Mutating a minibinder against a cyanobacterial L,D-transpeptidase

The target is an L,D-transpeptidase from Cyanophyceae, or possibly one domain of it: MNSHKKKLNELYIKLNEKIHLVIKLSDRRVYLYQDDQLKTSYPIAIGREGWETPTGTHKVIQKIPNPSWENPFTEEIIPPGPENPLGERWIGFWTDGKNYIGFHGTPNAETVGQAISHGCVIMFDQDLQALFEKVRIGTIVVVEP

The starting binder is: QKLDFAADLPNASPEAMMDRMKKVAKKGSKEAQEWLEEFQYLYKNGASEKELWSFFQDFREKHRRR

Here is the predicted structure of the unmutated complex.
Amino acid sequence: MNSHKKKLNELYIKLNEKIHLVIKLSDRRVYLYQDDQLKTSYPIAIGREGWETPTGTHKVIQKIPNPSWENPFTEEIIPPGPENPLGERWIGFWTDGKNYIGFHGTPNAETVGQAISHGCVIMFDQDLQALFEKVRIGTIVVVEP
Amino acid sequence: QKLDFAADLPNASPEAMMDRMKKVAKKGSKEAQEWLEEFQYLYKNGASEKELWSFFQDFREKHRRR
Repeated sequence: MNSHKKKLNELYIKLNEKIHLVIKLSDRRVYLYQDDQLKTSYPIAIGREGWETPTGTHKVIQKIPNPSWENPFTEEIIPPGPENPLGERWIGFWTDGKNYIGFHGTPNAETVGQAISHGCVIMFDQDLQALFEKVRIGTIVVVEP
Repeated sequence: QKLDFAADLPNASPEAMMDRMKKVAKKGSKEAQEWLEEFQYLYKNGASEKELWSFFQDFREKHRRR
């Protein structure tokens, strides 16, 4: 098999592998399924009371590596780095036209596993980097209680 | 790659929202003062933190620095 044919086969496999995510809020975990088979899961922080992460079926609408963040109170743009609360990646999956909810990292690993966010799903940066490489725009994200 | 939502900012409180609005109103138009007064009314009368945040977001959009 020549290298061209091997590259085409690898692309074909990738295009036929269907990834979907299930966030189970009660578990404080996100589950990654490939072709409806559970492949792995990661611990997460979720929205706190009054700020629940929205349940239902969503899809990835944004993927941003090394996001900058605008502080909503000062309008200061915080570059990627230890002062940025988003950590190293952003995967957006919900919006109401004004606000966005998605997966992001954290400079403070103690937050993972807690119901403490304003709706976003917080992951260890290492886990989020792995997830980021597996999803694409349009990946289904199901949020269950 | 601008993200301008609350994310999980630990100090995203009604008090922080009000303090920002006060700063804008002090430098700004009578309109900004009117927004601040309406926010204070909502806060005093038991609006939820999420409702106050929604109002604050509309304020931010209206009064963004140019």

Every structure and effect on binding below is predicted by computer, not measured.

The first variant changes L to P at position 9, S to D at 54 and R to H at 64. The predicted change in binding is a large increase. In the binder's loop, L9 lay against the target's W69, P72 and F73, while P9 keeps P72 and hydrogen bonds through its backbone to H118. Proline may stiffen the loop in a useful shape. In the third helix, position 54 switches its hydrogen bond from the target's K98 to N99, though it now sits near the like-charged D96. Position 64 trades a salt bridge with the target's E70 for a hydrogen bond. No mutation can take sole credit, and all three carry forward in the best design so far.

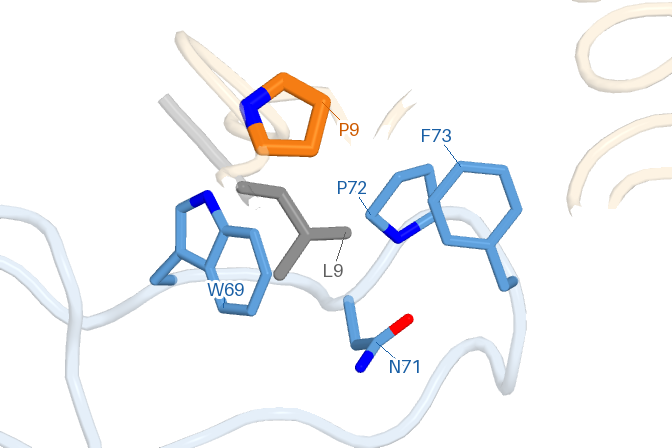
L to P at position 9 near the target's W69, P72 and F73, with the old side chain gray, the new one orange and target residues blue. In every panel, a dashed line is a polar contact in that particular model; the description keeps to bonds found in a majority of the models.

Next come D to E at position 8, N to G at 11 and M to L at 17. Together they are a large predicted setback. The binder's D8 hydrogen bonded to the target's H104 and the backbone of H118, while its N11 and M17 only grazed the target's F73. The variant cannot be placed reliably, so its contacts offer no explanation.

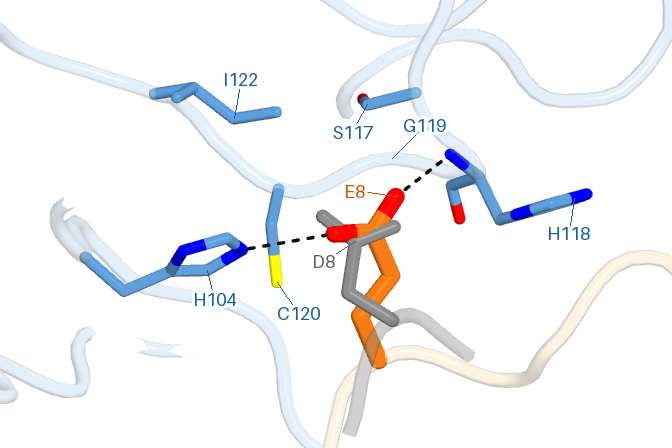
D to E at position 8, with the target's H104, H118 and C120.

According to the model, A to G at position 6, D to N at 8 and D to A at 58 probably impair recognition severely. Position 6 leaves the target's P72, position 8 loses its hydrogen bonds, and position 58 loses a salt bridge with the target's K98. Glycine's flexibility may also unsettle the loop.

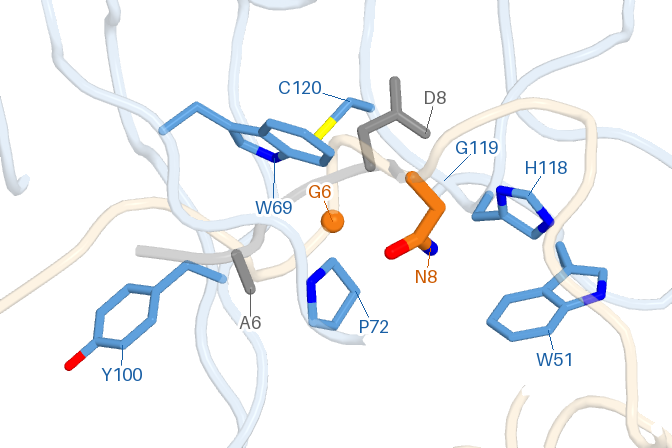
D to N at position 8 and A to G at 6, near the target's P72, H118 and C120.

A variant with L to I at position 3, D to L at 4 and R to Q at 60 should come out far behind the best design so far. Previously almost idle, position 3 now reaches the target's I77, and position 4 nestles against its I64, P67, L86 and W90. But the binder's neutral Q60 cannot keep the salt bridge to the target's E70, which may outweigh those hydrophobic gains.

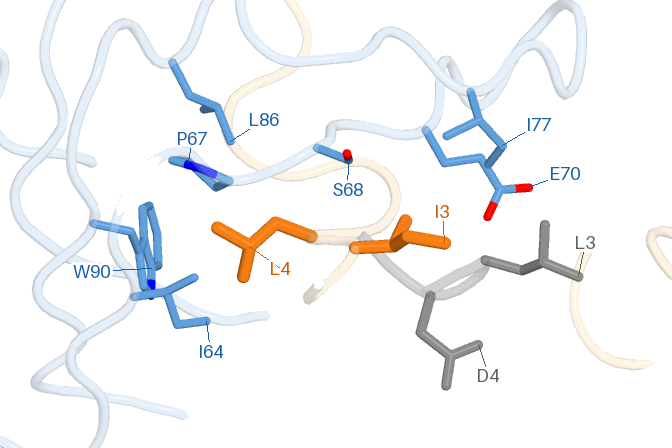
D to L at position 4 and L to I at 3, overlaid near the target's I64, I77 and W90.

With F to Y at position 5, A to Q at 7 and R to Q at 20, the binder performs far worse in the prediction. Positions 5 and 7 both abandon the target's W90 for Y100, losing backbone hydrogen bonds to its E70 and W69. More polar side chains may suit that tryptophan poorly. In the first helix, position 20 also loses its salt bridge to the target's E75.

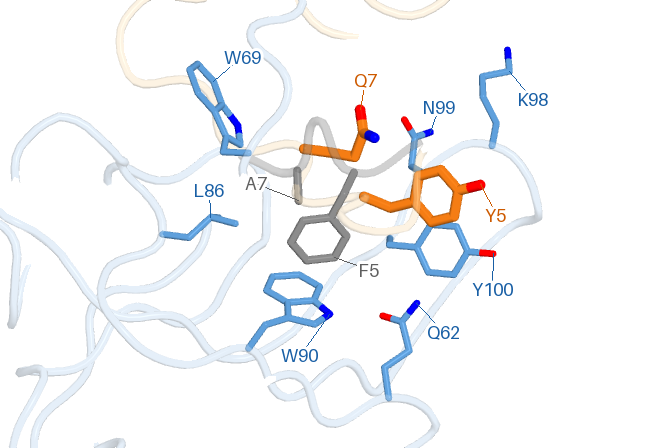
A to Q at position 7 and F to Y at 5, near the target's W90 and Y100.

For L to A at position 3, R to K at 20 and R to Y at 60, the computed effect is a large decrease in binding. Position 3 had little contact to lose, and lysine preserves the salt bridge to the target's E75. Suspicion falls on the binder's Y60, which reduces the salt bridge with the target's E70 to a hydrogen bond and no longer bonds to the backbone of P72.

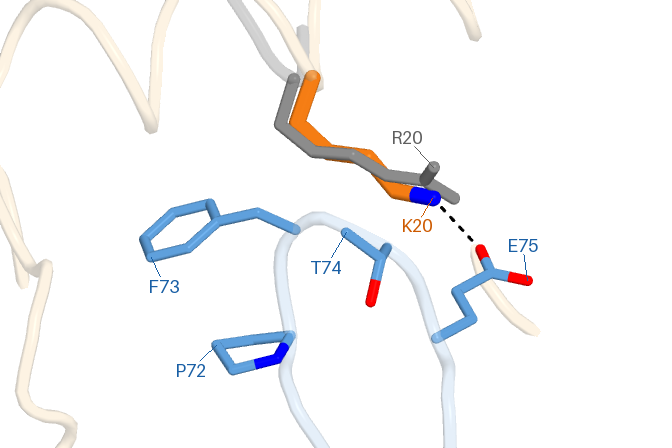
R to K at position 20, beside the target's F73 and E75.

Introduced alone, D to Q at position 54 is a major setback for predicted binding. This is surprising, since glutamine keeps the hydrogen bond to the target's N99 and removes the like charge near D96. The binder's Q57 does lose its hold on the target's K98, so the longer side chain may disturb the local fit.

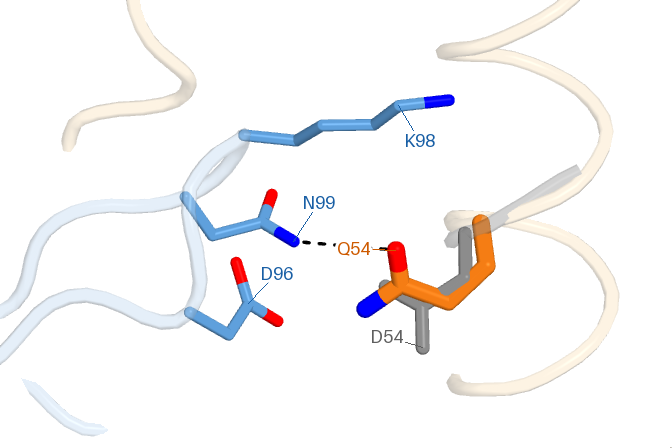
D to Q at position 54, with the target's D96, K98 and N99.

The model suggests that R to Y at position 20 greatly weakens recognition. Tyrosine still rests against the target's F73 and E75, but offers E75 a hydrogen bond in place of a salt bridge. A positive charge seems to matter here.

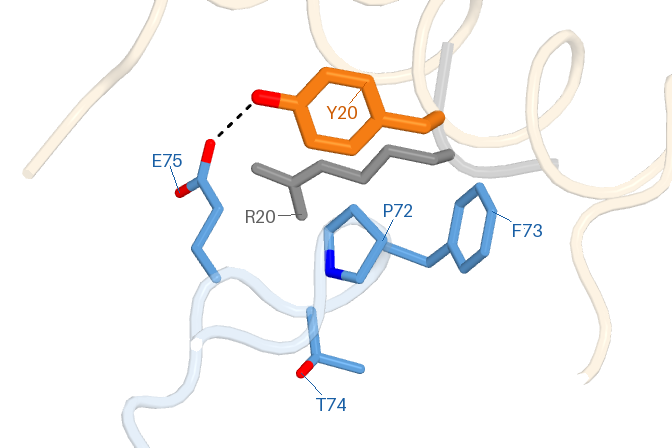
R to Y at position 20, beside the target's F73 and E75.

Tested by itself, D to E at position 8 is expected to trail the best design so far. Glutamate keeps the charge and bonds to the backbone of the target's H118 and C120, but loses H104, and the binder's P10 slips off the target's P85. The extra carbon probably makes it too long for this spot.

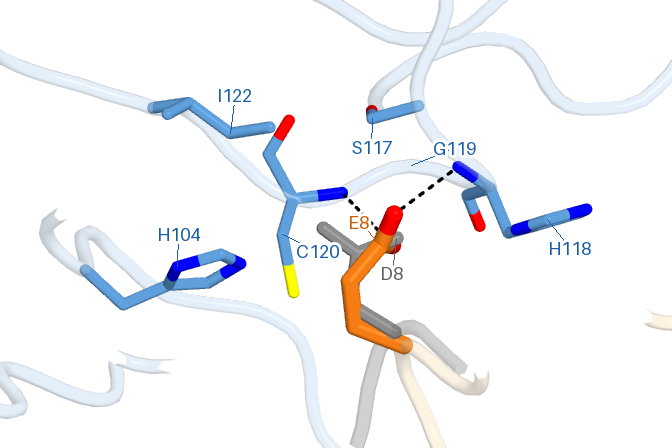
D to E at position 8, among the target's H104, S117, H118 and C120.

The variant with A to I at position 6, D to N at 8 and K to S at 50 fares much worse in the model. Position 6 moves from the target's P72 to W90, while position 50 stays against W51. Asparagine at 8 bonds to the backbone of the target's H118 but misses H104, hinting that aspartate's charge matters along with its length.

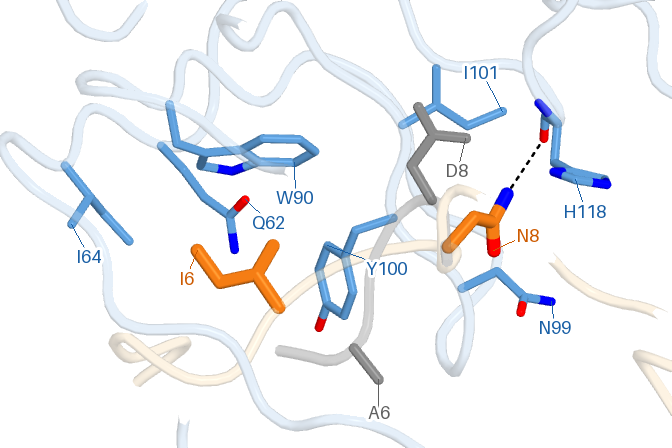
D to N at position 8 and A to I at 6, near the target's W90 and H118.

Changing D to L at position 8, P to D at 10 and E to Q at 49 gives a steep predicted drop in binding, with no trustworthy placement of the binder. Leucine cannot make the side-chain hydrogen bonds of the binder's D8. The other mutations replace a proline lying against the target's W69 and P85 and a glutamate bonded to its W51.

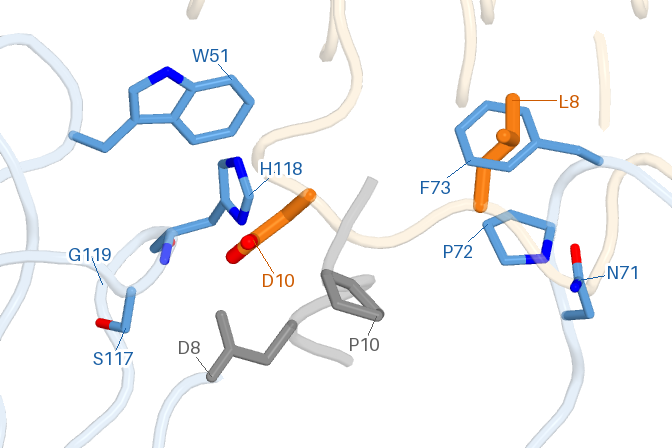
D to L at position 8 and P to D at 10, laid onto the earlier pose near the target's P72, F73 and H118.

In this binder, E to D at position 49, K to L at 50 and R to M at 60 amount to a serious predicted setback. The first two positions leaned on the target's W51, and methionine cannot form arginine's salt bridge with its E70. The modelled complex is too uncertain to show which change matters.

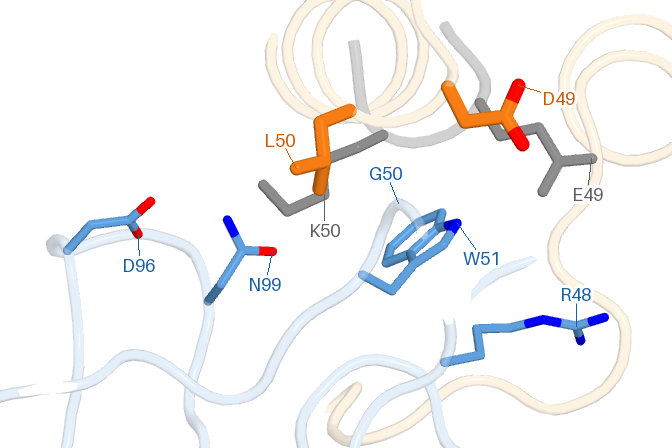
K to L at position 50 and E to D at 49, near the target's R48 and W51.

By the model's account, Q to F at position 1, F to S at 5 and Q to H at 57 probably harm recognition badly. Position 1 still touches the target's I64, and position 57 keeps its K98 but loses N99. Serine at 5 gives up the target's L86 and W90, plausibly removing a hydrophobic anchor for the loop.

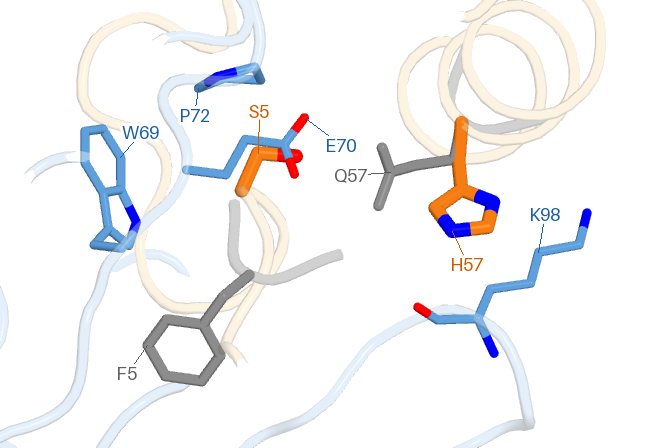
F to S at position 5 and Q to H at 57, overlaid near the target's W69, P72 and K98.

If R to Q at position 66 is tested, it should come out about level with the best design so far. Neither side chain at the binder's tip holds a lasting contact with the target. The arginine stays.

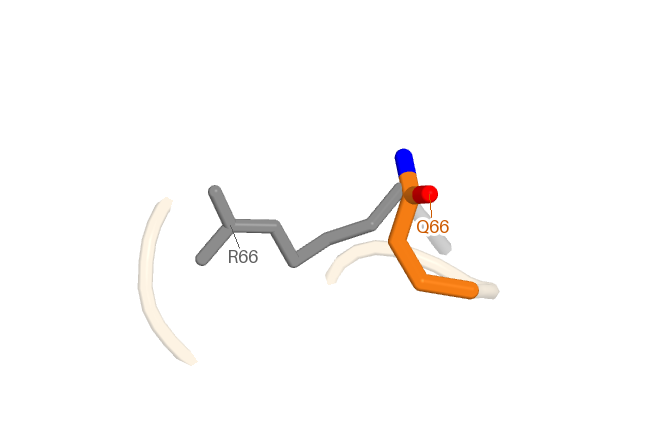
R to Q at position 66, overlaid, with no target residue near enough to draw.

Against the target, the variant with D to W at position 58 is predicted to do worse. Tryptophan lies along the target's K98 but cannot pair with its charge, and that contact seems a poor substitute for the salt bridge.

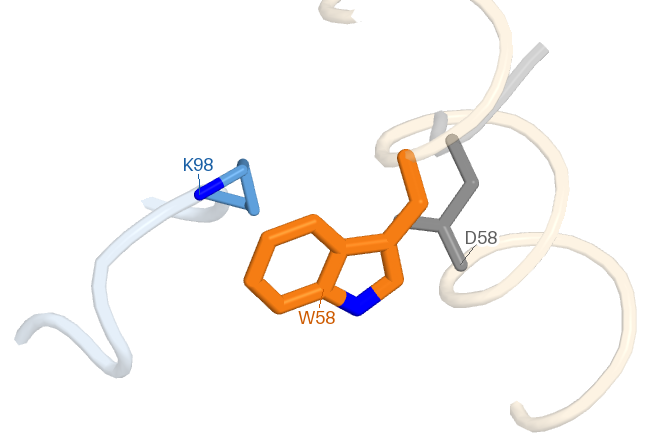
D to W at position 58, beside the target's K98.

For A to I at position 12, the predicted change in binding is an increase. In the binder's loop, alanine touched only the target's H118, while isoleucine also reaches W51. The larger hydrophobic side chain probably fills space between these rings. It joins the best design so far.

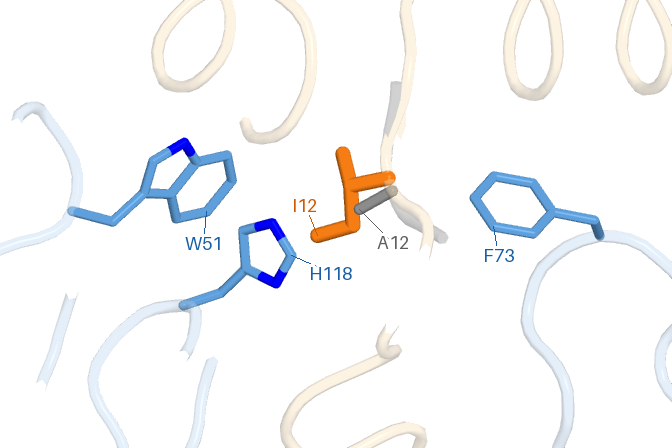
A to I at position 12, with the target's W51, F73 and H118.

Added to that design, A to G at position 6, I to V at 12 and E to P at 49 are a large setback for modelled binding. Glycine loses the target's P72, the shorter valine leaves W51 and H118 for F73, and proline gives up the hydrogen bond to W51. The binder's P9 and P10 also change partners, suggesting a displaced loop.

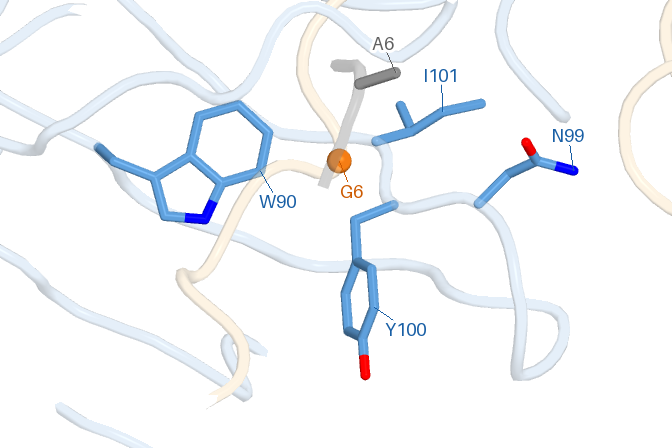
A to G at position 6, overlaid near the target's W90 and Y100.

The model indicates that D to V at position 8, M to N at 17 and R to K at 66 probably impair recognition sharply. No dependable complex emerges. The binder's M17 and R66 only brushed the target, so the loss of aspartate's hydrogen bonds is the likeliest cause, though unproven.

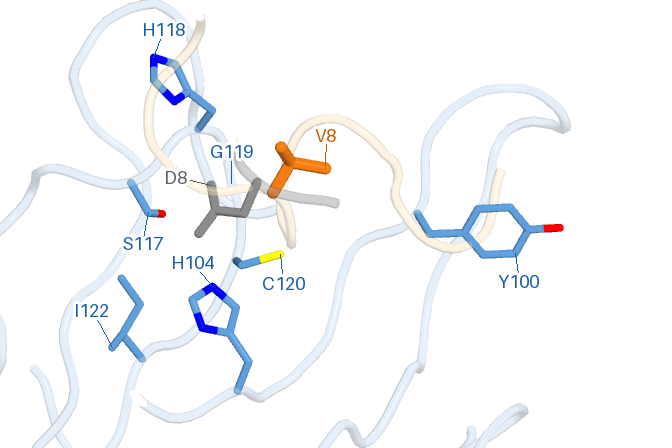
D to V at position 8, laid onto the earlier pose near the target's H104, H118 and C120.

The best design overall carries P9, I12, D54 and H64, and is predicted to bind far better than the starting one: QKLDFAADPPNISPEAMMDRMKKVAKKGSKEAQEWLEEFQYLYKNGASEKELWDFFQDFREKHHRR

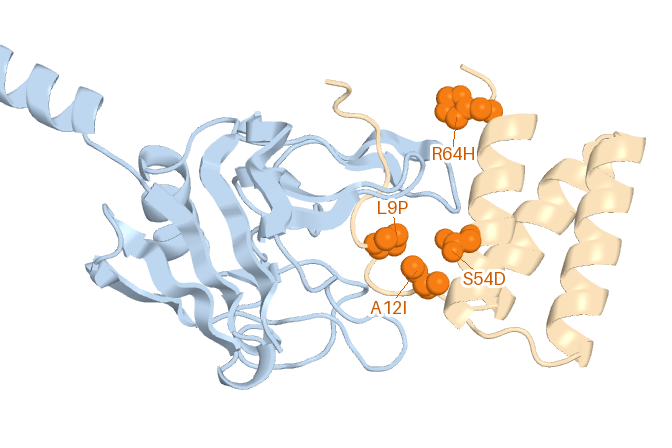
The final complex, with the target pale blue, the binder pale orange and the side chains that differ from the start as orange spheres.

The predictions favor a binder loop with a short acidic side chain, D8, facing the target's H104 and H118, and a sizeable hydrophobic one, I12, against its W51 and H118. Around them, the binder's F5 and small A7 meet the target's W90, while its A6, P9 and P10 fit along the target's W69, P72 and P85. Support for these surrounding positions comes only from combined mutations.

On the helices, the predictions favor matched charges: the binder's R20 with the target's E75, R60 with E70, and D58 with K98. The binder's D54 and Q57 hydrogen bond to the target's N99, and its E49 and K50 lean on W51. Its W53 and F56, never mutated, cover the target's F73.

The changes to avoid, going by the model, are lengthening or neutralizing the binder's D8, swapping its D54 for glutamine, and trading salt bridges for uncharged bulk. Variants with glycine in the loop also fare poorly, though always alongside other mutations.